# Fitting an antibody to a charged, helical site on an RNA-binding protein

How does an antibody grip a surface where acids and lysines crowd around a few hydrophobic side chains? It must cover the nonpolar groups without stranding charges away from water. That is the problem posed by this largely helical site on an RNA-binding protein from the Bacteroidota/Chlorobiota group. All structures and outcomes here are computed, and no binding is measured.

Target: MIHYIIDGNNLIGKITSLNSLPDKQMARHKLSLMLERYFQKKKVKVSLHFDGFENEPIKVSGIKIHYSQNRSADEVIKKEIETINNRNSVYVISSDIEIISFAKVCGCKVLKSEEFYKLTINQNKQEEEKPSNFDTDEFKRLFGIE

Starting antibody Fv: VH: QVQLQESGPGLVKPSETLSLTCTVSGFSIGRHMLHWVRQAPGKGLEWLGVIYGSGNIEYNTPFTSRLTISVDTSKNQFSLKLSSVTAADTAVYYCARWRSRSGLHWGQGTLVTVSS VL: EIVLTQSPDFQSVTPKEKVTITCRASQSVSNNLHWYQQKPDQSPKLLIKHASTLHSGIPSRFSGSGSGTDFTLTINSLEAEDAATYYCQQSYTTPFTFGQGTKLEIK

Predicted starting complex, target first:
């Protein structure tokens, strides 16, 4: 089973609509919901890491949320990686070069946060429903809908 | 308080080995990305290499044959050795710690002059 | 390796005017670009991280913008203490690379 370990604060920092929010808890919640939608039909394990303390519980399915509390999320992420035996089935999502380099040395696969976000956008476009009144291929050509 | 301090001889003869030590305080050296960077007088900044929190080391390509970075976790120190130096290696040498939240956090730097 | 090219190399500026310094990357670095100030005989000091985030304790007259390959450092209402050399640096990949520097001088 593939295991995704996600650097939540780093990923927020690469998503303009989340990074611009004044409310940190709202950014955490919106990211968690986006990830729940992205992973809902995938048979994978998901760990999502945030810096700091839990304010309000975030209720999502298929995602285990970790709060670093008095440590940095970097330390908690590295610790989680170290506990895993089958590391070649682990994807670490972060653009922090310190975390990326640690994950690679440990035998994990890595994907930068920017590239991961592009994947979530492409999946959302593929899941959009077509207008029932139009030829789908002609509509996509005329309006650039994919 | 996080501090990094470079130390070593200020004068090195051509063809010999330049040896510097970075002593850190306020954090444990073995879990952080630590860098050496230099700046020739009146010139820009040149990245030399890094030790990762994992212990892995990477050198900038022009220096791979001459540069050695090492760590002594018991003394909270990491070191640089540059062999076969010439006048072109005269520079201020900095150690620095990379963190996403604060970028590079630099030591004070130490001038090393390569001269007969 | 990723080359960072700054412009201009040198600029002489009247106090209280706006200064703009550019940094162009040879390939996309996303927002992994940072700006440092260096005064004579001092270590570099972080001003802006991740393209546009002001570092703690840095005056609000400094700002950064850009993403991908084109980045700008702006100093609104230049002060005498801002006379320094400015460097951009990318952390997208190793080796870390720096722009060649921009020296600001006060008229």
């Amino acid at each position: 089973m593939i295991h995704y370990i996600i650097d939540g604060n780093n990923l927020i920092g690469k998503i303009t609509s989340l990074n611009s929010l004044p409310d940190k808890q709202m950014a955490r919640h919106k990211l968690s919901l986006m990830l729940e939608r992205y992973f809902q039909k995938k048979k994978v394990k998901v760990s999502l890491h945030f810096d700091g303390f839990e304010n309000e519980p975030i209720k999502v399915s298929g995602i285990k949320i970790h709060y670093s509390q008095n440590r940095s999320a970097d330390e908690v992420i590295k610790k989680e990686i170290e506990t895993i035996n089958n590391r070649n089935s682990v994807y670490v999502i972060s653009s922090d070069i310190e975390i990326i380099s640690f994950a690679k040395v440990c035998g994990c696969k890595v994907l930068k946060s920017e590239e991961f976000y592009k994947l979530t956008i492409n999946q959302n476009k593929q899941e959009e429903e077509k207008p029932s009144n139009f030829d789908t291929d002609e509509f996509k050509r005329l309006f650039g809908i994919e | 308080q996080v501090q990094l301090q470079e130390s070593g001889p200020g004068l090195v003869k051509p063809s010999e080995t330049l040896s510097l030590t970075c002593t850190v305080s306020g954090f444990s050296i073995g879990r952080h990305m630590l860098h050496w960077v230099r700046q020739a007088p009146g010139k820009g900044l040149e990245w030399l290499g890094v030790i990762y929190g994992s212990g892995n080391i990477e050198y900038n390509t022009p220096f791979t044959s001459r540069l050695t970075i090492s760590v002594d976790t018991s003394k909270n120190q990491f070191s640089l050795k540059l062999s076969s130096v010439t006048a072109a290696d005269t520079a201020v040498y900095y150690c620095a710690r990379w963190r996403s939240r604060s970028g590079l956090h630099w030591g004070q730097g130490t001038l090393v002059t390569v001269s007969s | 390796e990723i080359v960072l090219t700054q412009s201009p190399d040198f600029q002489s500026v009247t106090p209280k005017e706006k200064v703009t310094i550019t940094c162009r990357a040879s390939q996309s670095v996303s927002n992994n670009l940072h700006w440092y100030q260096q005064k004579p005989d001092q270590s570099p000091k972080l001003l802006i991280k991740h393209a546009s985030t002001l570092h703690s304790g840095i005056p609000s007259r400094f700002s950064g913008s850009g993403s991908g390959t084109d980045f700008t450092l702006t100093i609104n209402s230049l002060e005498a203490e801002d006379a320094a050399t400015y460097y951009c640096q990318q952390s997208y990949t190793t080796p870390f690379t720096f722009g060649q520097g921009t020296k600001l001088e006060i008229k």

Numbering runs sequentially along each chain. Antibody residues are marked heavy or light, and all others belong to the target. Each step is compared with the parent sequence, the best design so far.

## Heavy R31Y

Q: Heavy R31, in CDR-H1, makes a backbone hydrogen bond with target K78. Would swapping in tyrosine be an upgrade for binding?

A: No, a predicted downgrade, with no reliable pose. Tyrosine keeps the backbone groups, so the arginine side chain probably matters too.

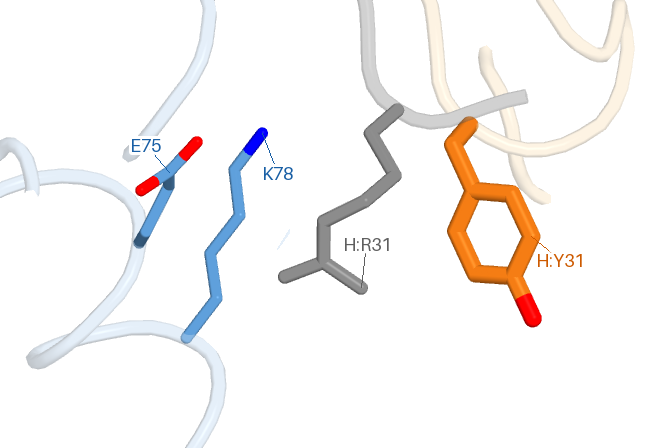
Heavy R31Y near target E75 and K78, with the old side chain gray, the new one orange and target residues blue. Here and below, any dashes link polar atoms that lie close in one sampled model; only those that persist from model to model count as bonds in the text.

## Heavy Y52K + heavy N56R

Q: In CDR-H2, heavy Y52 rests on target S101 and heavy N56 on V105. Do lysine and arginine here make a stronger binder or a weaker one?

A: A weaker one is predicted, and its placement is uncertain. Two positive charges may suit this uncharged patch poorly.

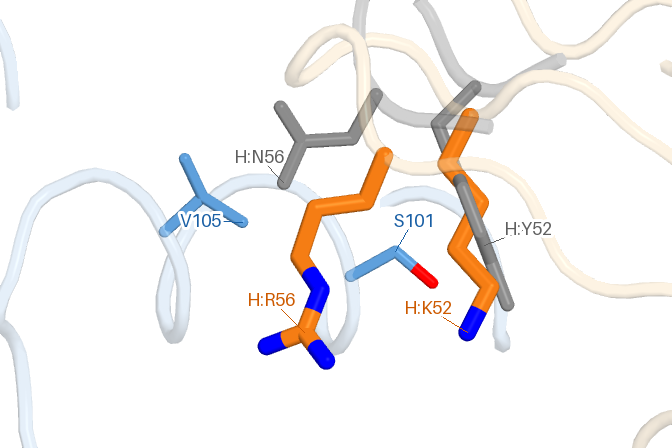
Heavy Y52K + heavy N56R beside target S101 and V105.

## Light S30D

Q: Light S30, in CDR-L1, lies against target E114 and hydrogen-bonds to it. How does aspartate affect the bound state?

A: The modelled bound state is greatly stabilised, and the change is carried forward. Light D30 forms a salt bridge with K14, although the like-charged E114 stays close. The pose shifts: heavy R99 gains a salt bridge with E98, heavy M33 moves from E98 to S101, heavy Y52 replaces heavy S54 against V105, and light N31 loses its hydrogen bond to K14. The new charge pairs probably outweigh the losses.

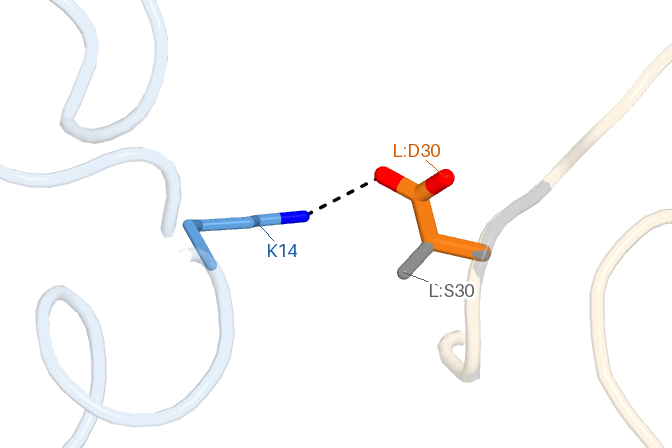
Light S30D near target K14, with the old binder laid onto the new pose.

## Heavy R31H + light F96I

Q: Heavy R31 now forms salt bridges with target E75 and E82 and keeps its bond to K78. Light F96, in CDR-L3, covers I97. Should I worry that histidine and isoleucine might wreck binding?

A: Yes, binding is predicted to worsen sharply, leaving no dependable pose. Lost charge pairing or thinner cover on I97 could be responsible.

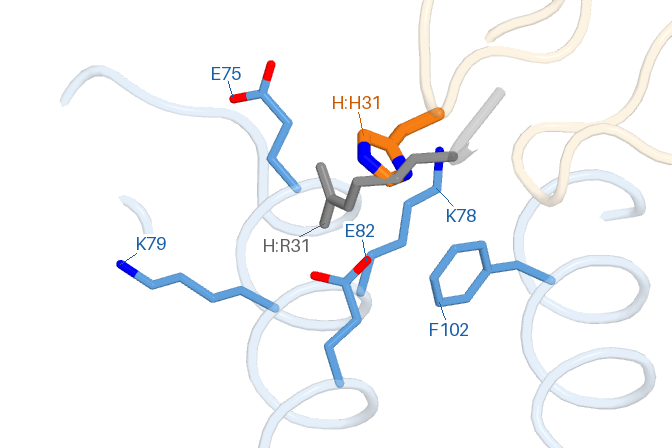
Heavy R31H near target E75, K78 and E82.

## Heavy R31H

Q: True or false: histidine alone, replacing the heavy R31 that pairs with target E75 and E82, costs some binding.

A: True, much of the predicted binding is lost, and the pose is unresolved even with light F96 intact. Histidine, shorter and mostly neutral, probably cannot sustain those salt bridges.

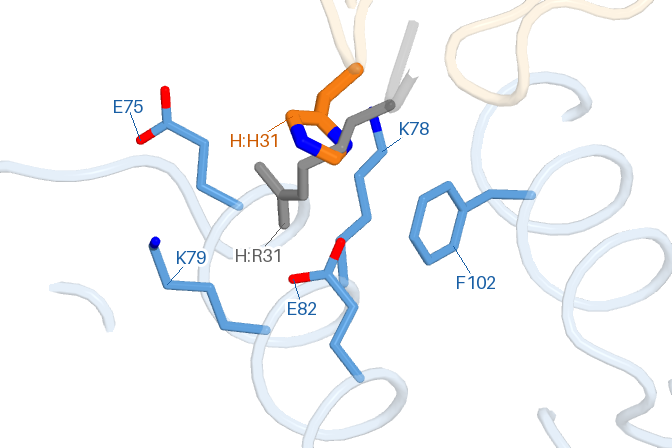
Heavy R31H with target E75, E82 and F102.

## Heavy M33H + heavy R99N

Q: Heavy M33, in CDR-H1, contacts target I97 and S101. Heavy R99, in CDR-H3, pairs with E75 and E98, hydrogen-bonds to S72 and sits near K78. Claim: histidine and asparagine here bind better. Agree or disagree?

A: Disagree; predicted binding is far worse, with no clear placement. Removing both nonpolar packing and a paired charge is a likely cause, but their shares are unknown.

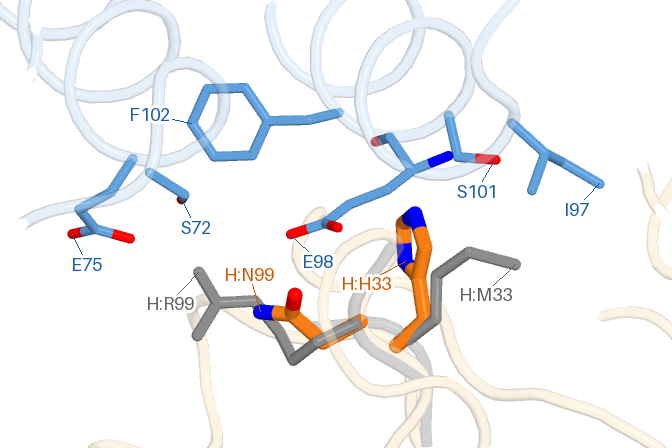
Heavy M33H + heavy R99N laid onto the earlier pose, near target E75, I97 and E98.

## Heavy Y52F + heavy L104F

Q: Heavy Y52 lies across target S101, F102 and V105, while heavy L104, in CDR-H3, has no lasting target contact. Suppose both become phenylalanine. Is that an upgrade?

A: No, more of a wash in the prediction, so the parent sequence stays. Heavy F52 keeps S101 and V105 but loses F102, heavy F104 remains unengaged, and heavy M33 regains E98. The tyrosine hydroxyl seems dispensable.

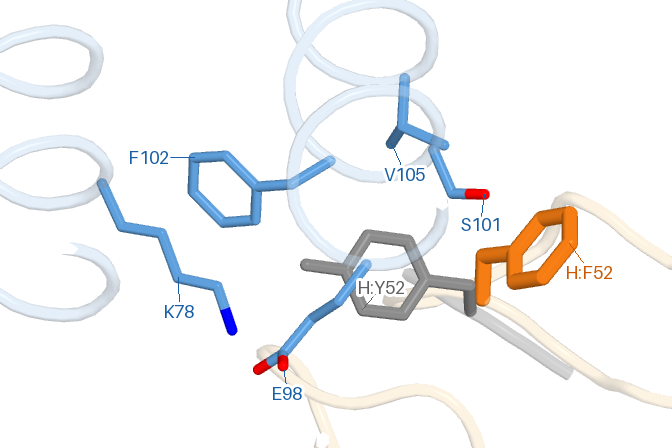
Heavy Y52F beside target S101, F102 and V105.

## Heavy S100Q

Q: Heavy S100, in CDR-H3, hydrogen-bonds to target D96 and E98, with a backbone bond to E98 as well. Is the glutamine variant a stronger binder or a weaker one?

A: A much weaker one, as modelled, without a trustworthy pose. Glutamine can hydrogen-bond too, but is probably too long to fit against these acids.

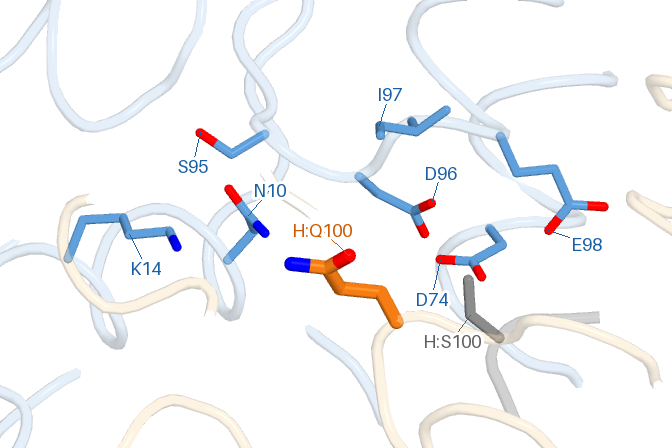
Heavy S100Q near target D96, I97 and E98.

## Heavy S100T + light S91T

Q: Heavy S100 bonds to target D96 and E98, and light S91, in CDR-L3, grazes I97. What does threonine at both do to the bound state?

A: The computed bound state is strongly destabilised, and no firm pose emerges. An added methyl group may crowd either site.

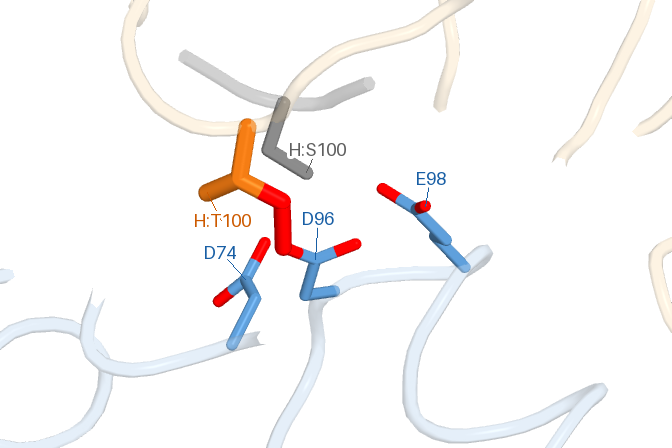
Heavy S100T near target D74, D96 and E98.

## Heavy W98S + light Y92E

Q: Heavy W98, in CDR-H3, presses on target I97, and light Y92, in CDR-L3, brushes I97 and K112. I'm worried serine and glutamate might ruin binding. Should I be?

A: Yes, binding is expected to fall steeply, and the pose is uncertain. Stripping the large indole from I97 is a plausible cause, though the new acid may contribute.

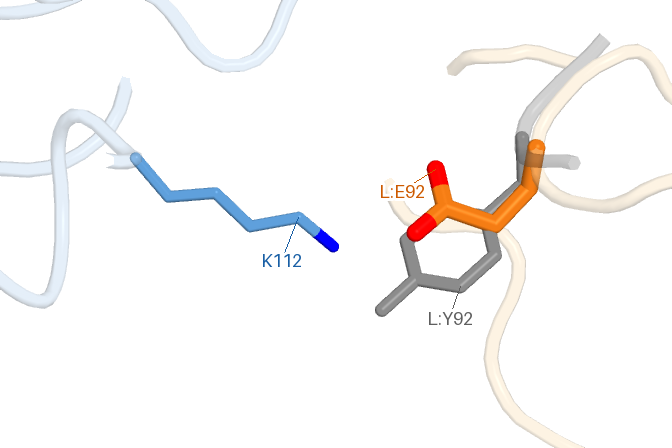
Light Y92E laid onto the earlier pose, near target K112.

## Heavy R31Y + light F96T

Q: Heavy R31 engages target E75, K78 and E82, and light F96 rests on I97. True or false: tyrosine and threonine here cost binding.

A: True, the predicted loss is large, with no convincing placement. This fits a need for arginine's charge, though reduced packing on I97 may also count.

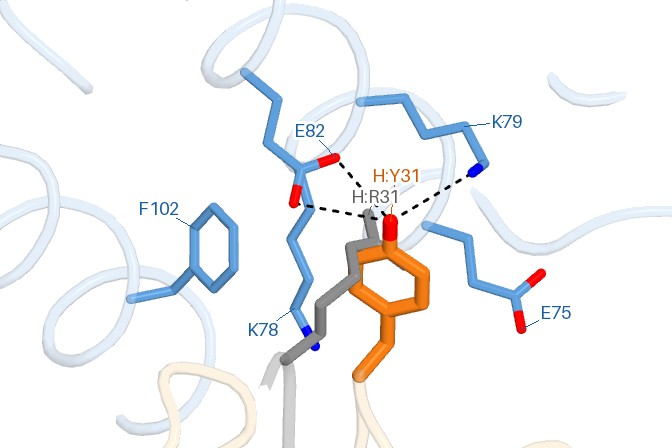
Heavy R31Y near target E75, K78 and E82.

## Heavy R31H + heavy H32Q

Q: Heavy R31 bridges target E75 and E82, while neighbouring heavy H32 skims K78. Claim: histidine and glutamine, respectively, make a better binder. Agree or disagree?

A: Disagree; it is predicted to bind worse. Heavy H31 settles on F102 without the salt bridges or the bond to K78, and heavy Q32 holds no stable contact. Ring packing apparently cannot replace those interactions.

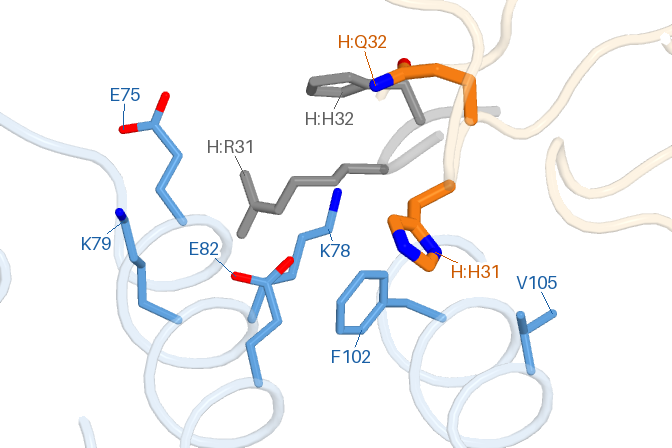
Heavy R31H + heavy H32Q near target K78, E82 and F102.

## Heavy Y52M + light T94E

Q: Heavy Y52 spans target S101, F102 and V105, and light T94, in CDR-L3, just reaches I97. Suppose methionine and glutamate replace them. Is that an upgrade?

A: Yes, a predicted upgrade, and both changes are kept. Heavy M52 holds the same partners, light E94 lies against I97, and heavy R31 gains contact with F102. Flexible methionine may fit more snugly, or glutamate's longer carbon chain may add packing; neither is tested alone.

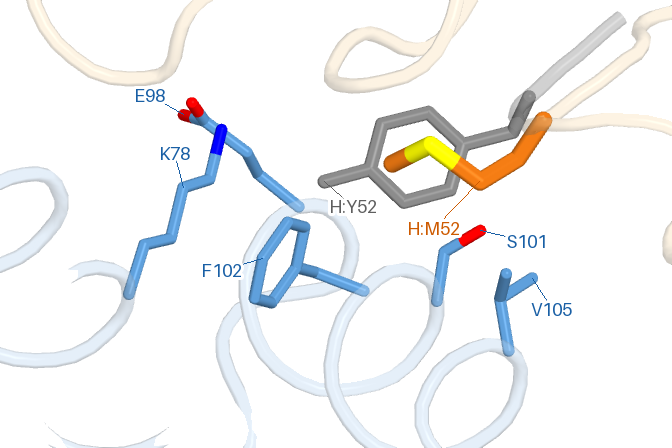
Heavy Y52M beside target S101, F102 and V105.

## Heavy M52Y + heavy R101S

Q: Heavy M52 covers target S101, F102 and V105, and heavy R101, in CDR-H3, leans on S72. With tyrosine and serine instead, is the binder stronger or weaker?

A: Far weaker in the prediction, and not reliably placed. Tyrosine is tolerated in earlier parent sequences, so suspicion falls on heavy R101S, although that change is not isolated.

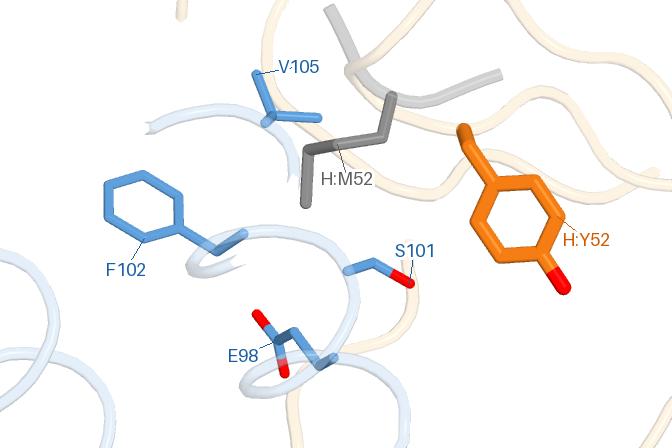
Heavy M52Y beside target S101, F102 and V105.

## Light Y92L + light P95K

Q: In CDR-L3, light Y92 now grazes target E114, and light P95 has no persistent contact. How would you characterise the impact of leucine and lysine on the bound state?

A: The modelled bound state is stabilised, and both changes join the parent sequence. Light L92 only brushes I97 and light K95 finds no lasting partner, so the contacts do not explain the gain.

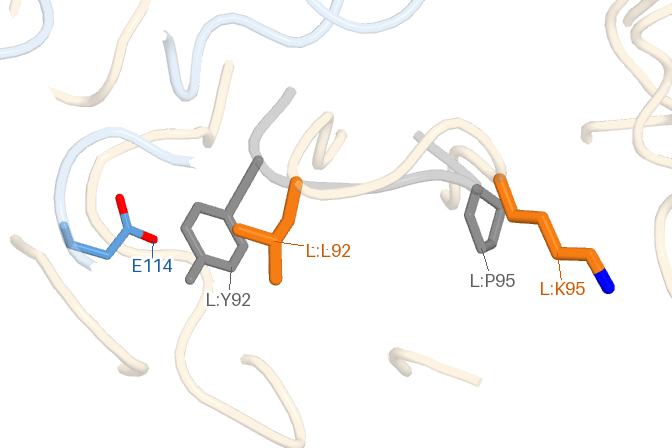
Light Y92L + light P95K with target E114.

## Heavy N56G

Q: Heavy N56 rests on target V105. Should I worry that glycine might wreck binding?

A: No, predicted binding is about the same, and the parent sequence stays. Heavy G56 scarcely reaches V105 and heavy R31 loses its packing against K78, but light E94 gains packing and a hydrogen bond with S101. These effects may cancel.

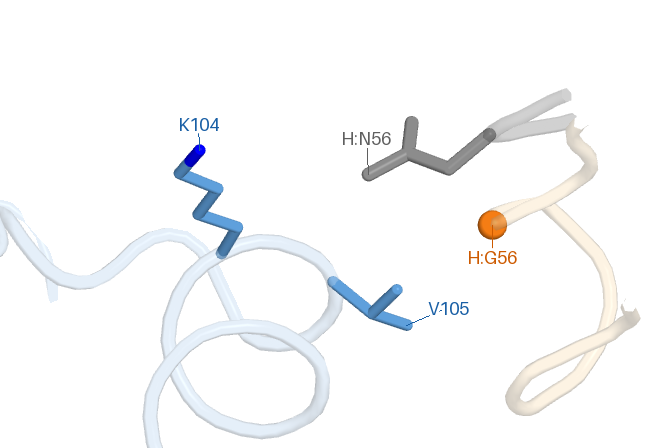
Heavy N56G near target K104 and V105.

## Heavy R31T + heavy G53P

Q: Heavy R31 pairs with target E82, bonds to K78 and lies against K78 and F102. Heavy G53, in CDR-H2, skims V105. True or false: threonine and proline here cost binding.

A: True, computed binding drops greatly, with no settled pose. Threonine lacks arginine's reach and charge, and proline may distort the neighbouring loop.

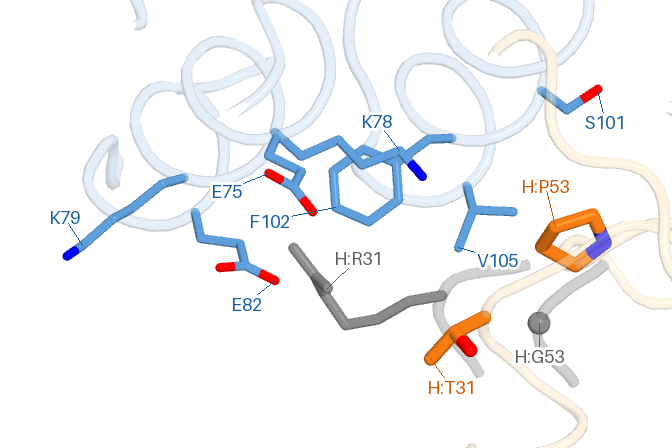
Heavy R31T + heavy G53P near target K78, E82, F102 and V105.

## What this target wants from a binder

The best design, from step 15, carries heavy Y52M + light S30D + light Y92L + light T94E + light P95K. It is predicted to bind far better than the start, with a confidently modelled interface.

Final sequence: VH: QVQLQESGPGLVKPSETLSLTCTVSGFSIGRHMLHWVRQAPGKGLEWLGVIMGSGNIEYNTPFTSRLTISVDTSKNQFSLKLSSVTAADTAVYYCARWRSRSGLHWGQGTLVTVSS VL: EIVLTQSPDFQSVTPKEKVTITCRASQSVDNNLHWYQQKPDQSPKLLIKHASTLHSGIPSRFSGSGSGTDFTLTINSLEAEDAATYYCQQSLTEKFTFGQGTKLEIK

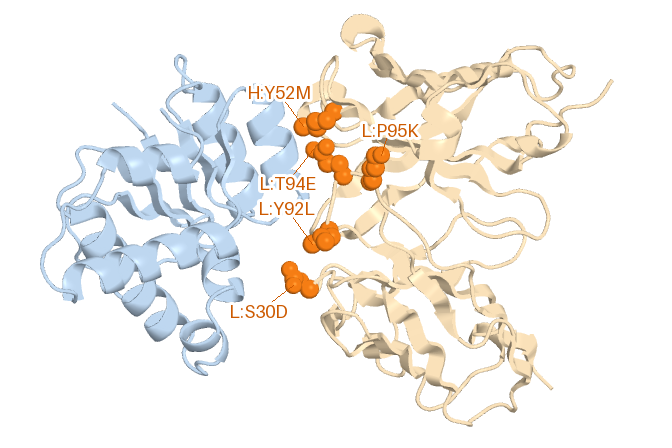
The whole final complex, with the target pale blue, the binder pale orange and side chains that differ from the start as orange spheres.

The predictions favor matched charges: aspartate at light 30 for target K14, arginine at heavy 31 for E82, and arginine at heavy 99 for E98. They also favor a small serine at heavy 100, hydrogen-bonded to D96 and E98. Single changes support the choices at light 30, heavy 31 and heavy 100, whereas the case for heavy R99, and for heavy R101 against S72, rests on paired changes.

The hydrophobic patch appears to want nonpolar cover. Heavy M33 and heavy W98 meet target I97, joined by light E94, while methionine or an aromatic ring at heavy 52 lies over S101 and V105. Heavy 56, also beside V105, tolerates glycine.

The predictions argue against replacing the interface arginines, enlarging heavy S100, trading the aromatics around I97 for smaller residues, or placing positive charges at both heavy 52 and heavy 56.